Scientist: A phenylalanine stands out on one helix of this site, near a loop bearing aspartates, a proline and a lysine. The target is tRNA-specific adenosine deaminase from Cyanophyceae: MISQAEYDRHLYWMNKAIALAKIAGKSGEIPVGAVIIDNKNQPIAQSANRKEKNHDPTAHAEILAIRAAAQHHQNWHLNNCTLYVTLEPCPMCAGAILHARLKTVVYGTDDPKTGVLRSVANFPDATFSNHRPEIIGGIASSDCRQLLQTWFMKTRQSCSNIQHKWVT

The starting design is an 80-residue minibinder: MSRRERLERRHERLKRRLERLLERAERRGAERDAYIIRQKLDQMESLLEWLDTGYPDEDDIERYLNRAEAMVRYYERKLR

How do they meet?

Colleague: All structures and outcomes here are computed, and none is confirmed by experiment. That phenylalanine, target Phe152, meets binder Trp50, Thr53 and Tyr55. Binder Leu47 and Tyr64 rest against target Pro112, with salt bridges nearby.

Scientist: What does the first step do, with arginine in place of Glu23 in binder helix 1?

Colleague: Predicted binding is essentially unchanged. Neither side chain keeps contact with the target, which probably explains why reversing the charge matters little. The starting design remains the baseline.

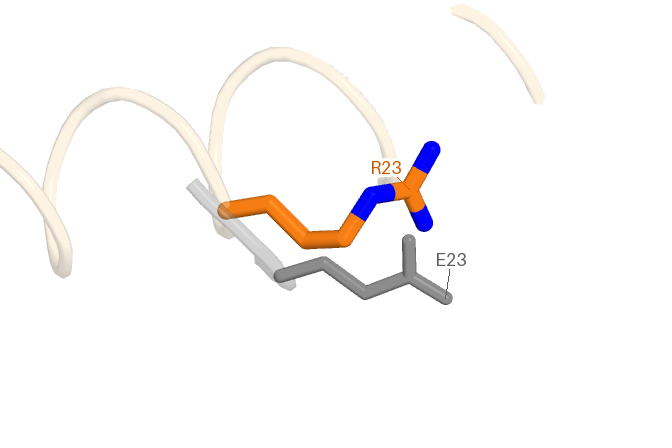
Arginine (orange) in place of Glu23 (gray), with no target residue (blue in close-ups) near enough to draw. Dashes in these pictures mark polar contacts in a single prediction; the text goes by what most predictions agree on, which may be fewer bonds.

Scientist: And leucine in place of Glu49, in helix 3?

Colleague: That is predicted to weaken binding greatly, so it is dropped. A salt bridge to target Arg145 gives way to a backbone hydrogen bond to Gln149. Binder Gln43 also loses its hydrogen bond to target Asp110 and meets Arg118. Which change matters is unclear.

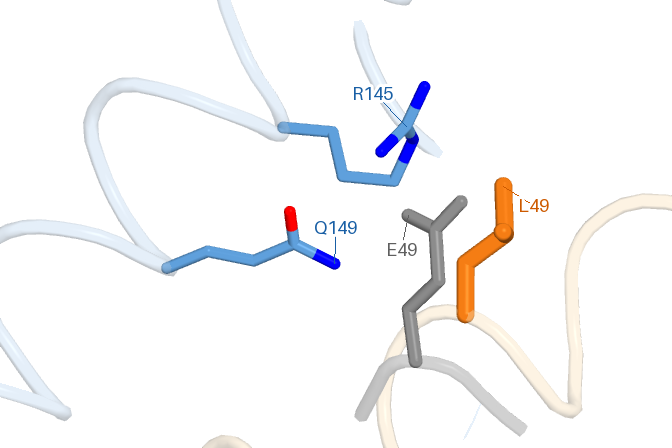
Leucine in place of Glu49, beside target Arg145 and Gln149.

Scientist: What about tryptophan in place of Gln39, glutamate in place of Trp50 and serine in place of Tyr64, across helices 2 to 4?

Colleague: The variant is predicted to bind far worse and is discarded. It has no reliable placement. Previously, Trp50 lay against target Pro112, Arg145, Leu148, Gln149 and Phe152. A charge plausibly suits that largely nonpolar surface poorly, though the other mutations may contribute.

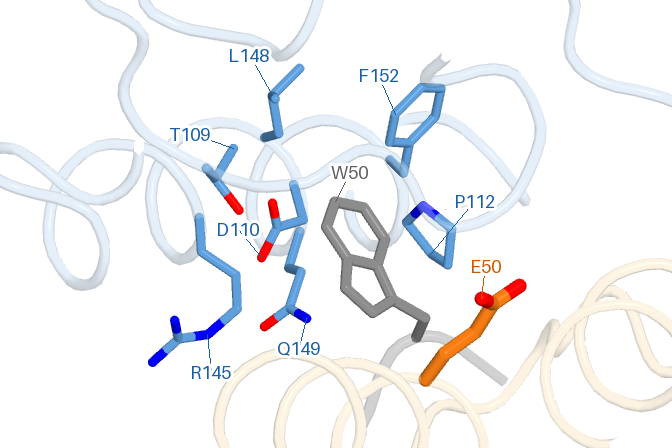
Glutamate in place of Trp50, overlaid on the earlier pose near target Pro112, Leu148 and Phe152.

Scientist: Suppose we have arginine in place of Gln39, alanine in place of Thr53 and threonine in place of Asp57?

Colleague: Predicted binding falls sharply, and the baseline stays. The new arrangement is uncertain. Alanine may shrink helix 3's contact with target Gln149, Phe152 and Met153, while threonine cannot reproduce the binder loop's salt bridge to target Lys165.

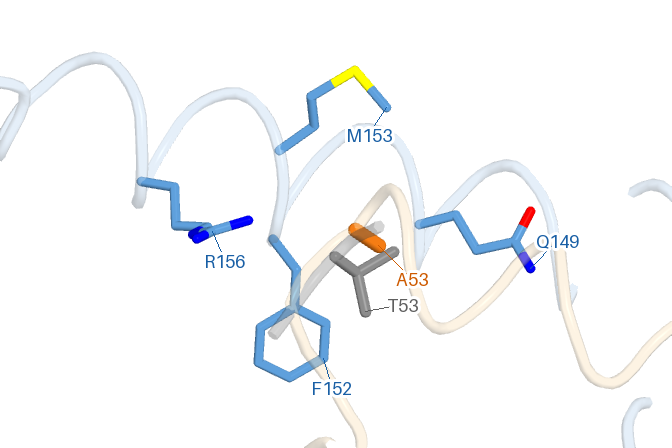
Alanine in place of Thr53, with target Gln149, Phe152 and Met153.

Scientist: How about asparagine in place of Gln43, and glycine in place of both Ser46 and Glu49, where helix 2 leads into helix 3?

Colleague: Together they are predicted to strengthen binding, and become the baseline. Asn43 keeps the hydrogen bond to target Asp110, and Gly46 makes a backbone hydrogen bond to target Gln149. Glu49's salt bridge disappears, but binder Lys40 pairs with target Asp110, and binder Asp42 gains a backbone hydrogen bond to target Arg145. Smaller side chains may let this segment settle closer.

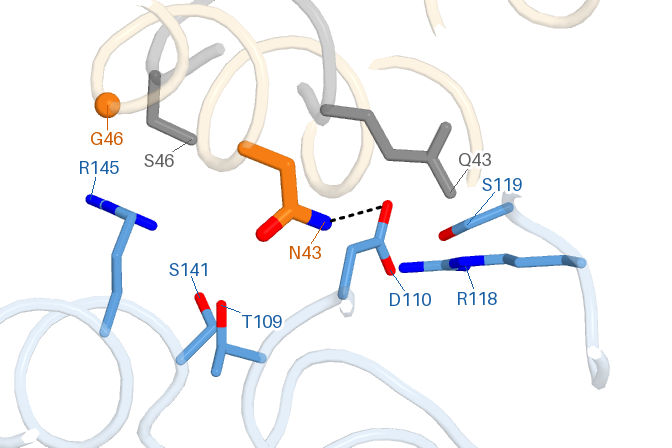
Asparagine in place of Gln43 and glycine in place of Ser46, near target Asp110 and Arg145.

Scientist: What follows from alanine in place of Leu21, in helix 1?

Colleague: Binding is predicted to stay much the same, and leucine is retained. Neither residue has a lasting contact with the target.

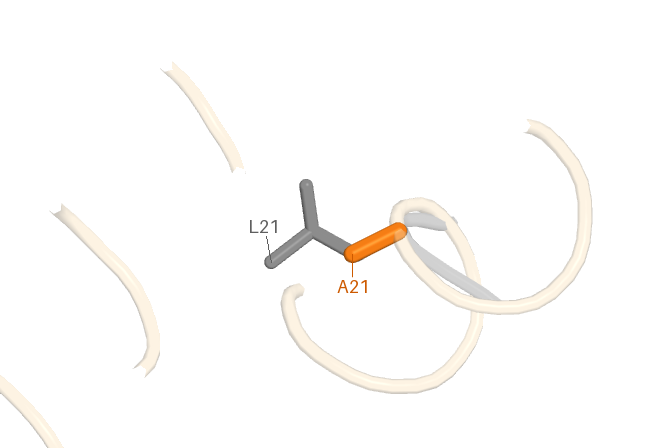
Alanine in place of Leu21, with no target residue close enough to show.

Scientist: And methionine in place of Arg32, lysine in place of Tyr55 and glutamate in place of Asp60?

Colleague: This step is predicted to weaken binding substantially and is not kept. Tyr55, in a loop, hydrogen-bonded to target Asp111 and lay against Lys113 and Phe152; lysine keeps only Phe152. Glu60 preserves the salt bridge to target Lys113, and position 32 still just grazes target Met1. Losing tyrosine seems the likeliest cause, though it is not isolated.

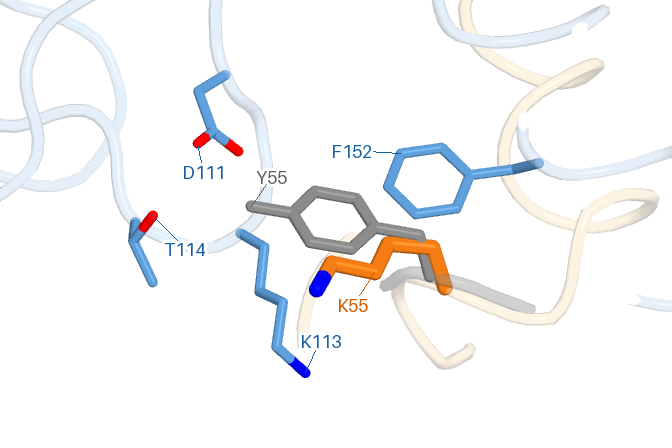
Lysine in place of Tyr55, with target Asp111, Lys113 and Phe152.

Scientist: What of tryptophan in place of Tyr35, and methionine in place of both Gln39 and Asp52?

Colleague: Predicted binding holds level, so the baseline stands. On helix 2, Trp35 rests on target Ile2 and Ile136, where tyrosine only brushed the surface. Met39 still meets target Gly138, and Met52 retains the backbone hydrogen bond to target Arg156. The extra packing brings no net benefit in this combination.

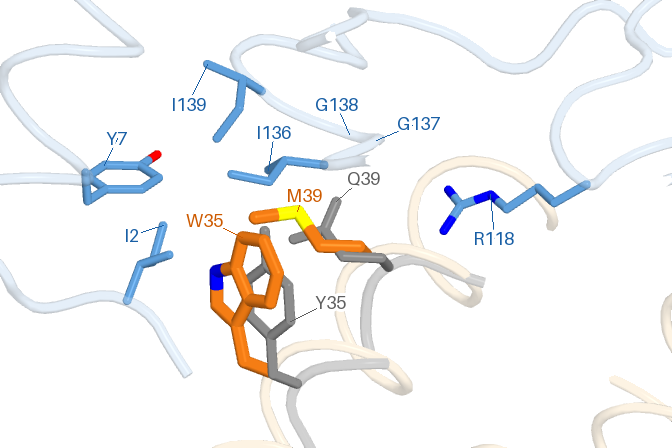
Tryptophan in place of Tyr35 and methionine in place of Gln39, near target Ile2, Ile136 and Gly138.

Scientist: And arginine in place of Gln39 alone?

Colleague: It makes no appreciable difference to predicted binding, so glutamine stays. Both lie against target Gly138, and the added charge finds no salt bridge.

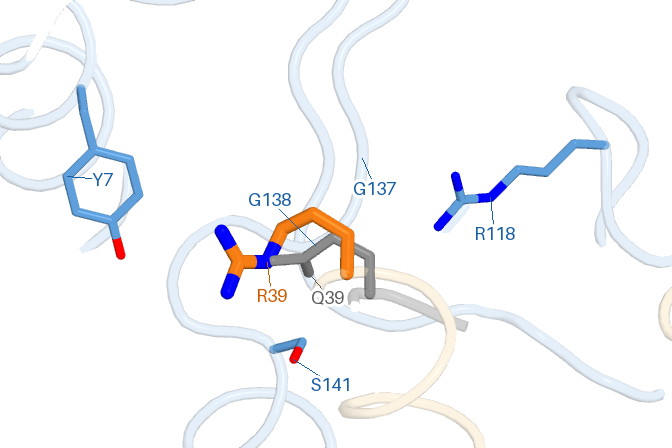
Arginine in place of Gln39, beside target Arg118 and Gly138.

Scientist: What happens with tyrosine in place of Asp42, arginine in place of Asp52 and phenylalanine in place of Tyr55?

Colleague: This design is predicted to bind much worse and is set aside. With no dependable pose, only the old contacts offer clues. The mutations remove Asp42's salt bridge to target Arg145 and the hydroxyl Tyr55 offered target Asp111, and may put a positive charge near target Arg156. Any of these could matter.

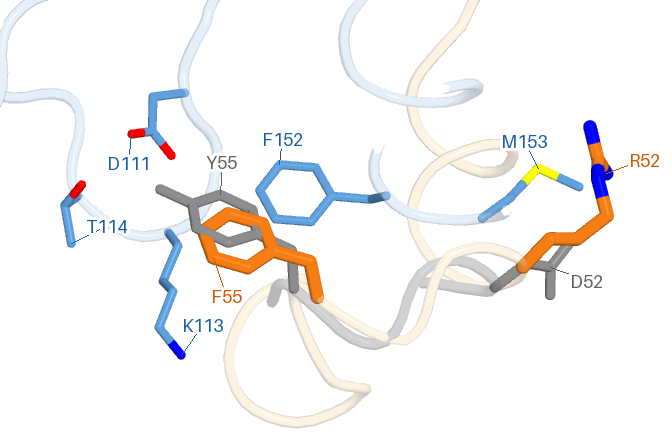
Phenylalanine in place of Tyr55 and arginine in place of Asp52, near target Asp111, Phe152 and Met153.

Scientist: How does phenylalanine in place of Tyr35 fare?

Colleague: It is predicted to bind better and joins the baseline. Tyrosine skimmed target Ile136, Gly137 and Ile139, whereas phenylalanine nestles against Ile2, Tyr7 and Ile136. Shedding the hydroxyl probably suits this greasy patch, even though binder Asn43 loses a hydrogen bond to target Asp110.

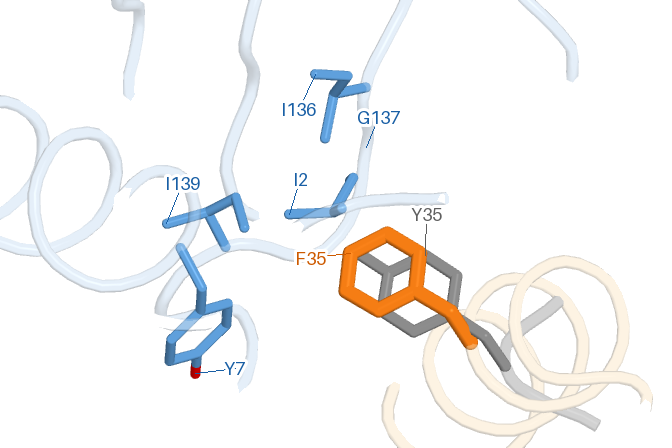
Phenylalanine in place of Tyr35, with target Ile2, Tyr7 and Ile136.

Scientist: What about glutamine in place of each of Arg32, Asn43 and Arg67?

Colleague: They are predicted to weaken binding and are dropped. Gln32 meets target Met1, and Gln43 hydrogen-bonds to target Gly108 and Asp110. On helix 4, however, Arg67 bonded to the backbone of target Arg118 and lay along Val120 and Ala121, while glutamine touches only Ser119. That lost reach may outweigh the gains.

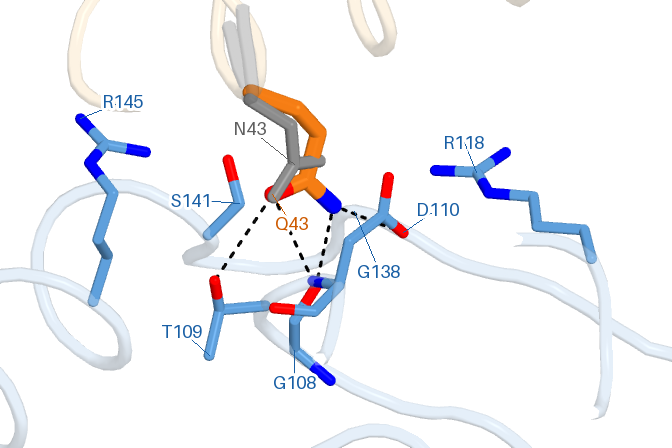
Glutamine in place of Asn43, near target Gly108, Thr109 and Asp110.

Scientist: And serine in place of Asn43, isoleucine in place of Gly46 and valine in place of Pro56?

Colleague: Predicted binding is far weaker, so the baseline holds. The binder shifts: position 46 trades its backbone hydrogen bond to target Gln149 for contact with Asp110, Val56 meets target Lys113 instead of Pro112, and Phe35 leaves target Ile2 and Tyr7. Branched isoleucine may not fit where glycine sat.

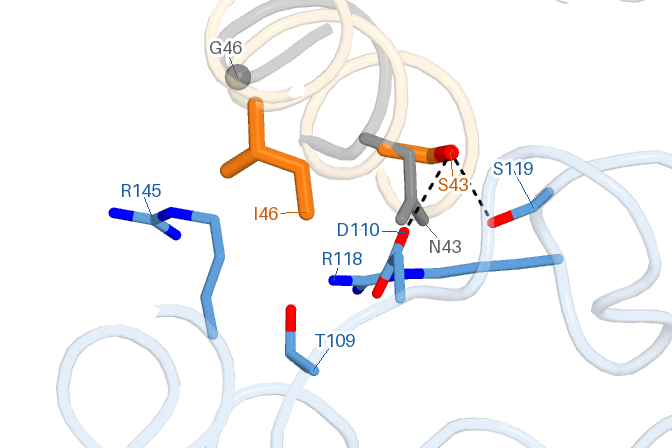
Serine in place of Asn43 and isoleucine in place of Gly46, near target Asp110 and Arg145, with the old binder overlaid on the new pose.

Scientist: Suppose we have arginine in place of Gly46, glutamate in place of Thr53 and asparagine in place of Tyr64?

Colleague: These are predicted to weaken binding severely, and none is kept. No trustworthy pose emerges. Arginine may crowd the loop, glutamate brings charge toward target Phe152 and Met153, and asparagine lacks the ring that covered target Asp110, Pro112 and Ser119. Their effects cannot be separated.

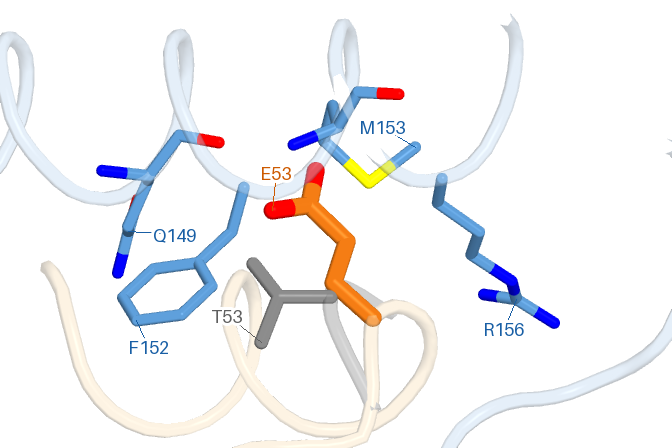
Glutamate in place of Thr53, overlaid on the earlier pose beside target Phe152 and Met153.

Scientist: What about threonine in place of both Ile36 and Pro56, with arginine in place of Gln39?

Colleague: The combination is predicted to bind better and is carried forward. Position 36 still has no steady target partner, Arg39 stays against target Gly138, and Thr56 only grazes target Pro112 and Lys113. Binder Asn43 exchanges a hydrogen bond to target Thr109 for bonds to Gly108 and Asp110, while binder Asp60 loses its salt bridge. These contacts do not clearly explain the gain.

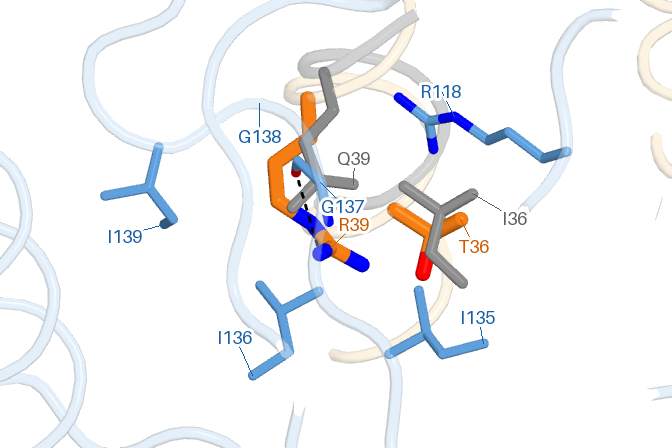
Arginine in place of Gln39 and threonine in place of Ile36, with target Arg118, Ile136 and Gly138.

Scientist: Which design is best overall?

Colleague: That one, predicted to bind far better than the start. It carries Phe35, Thr36, Arg39, Asn43, Gly46, Gly49 and Thr56: MSRRERLERRHERLKRRLERLLERAERRGAERDAFTIRRKLDNMEGLLGWLDTGYTDEDDIERYLNRAEAMVRYYERKLR

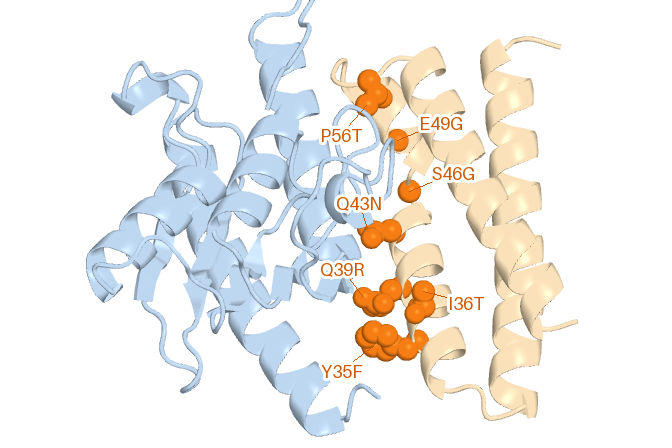
The final complex, with the target pale blue, the binder pale orange and side chains that differ from the start as orange spheres.

Scientist: So what does this target want from a binder?

Colleague: The predictions favor an uncharged core of Trp50, Thr53 and Tyr55 around target Phe152, with Tyr55 also bonding to target Asp111 and Tyr64 covering target Pro112. They favor a nonpolar ring at binder position 35, the only gain traced to a single mutation. Grouped mutations suggest a hydrogen-bonding amide at 43 facing target Asp110, glycines at 46 and 49, and a long arginine at 67. Binder positions 21, 23 and 39 appear tolerant. The predictions argue against leucine at 49 and, less directly, against bulk at 46, charge at 50, 53 or 55, and small polar residues at 64.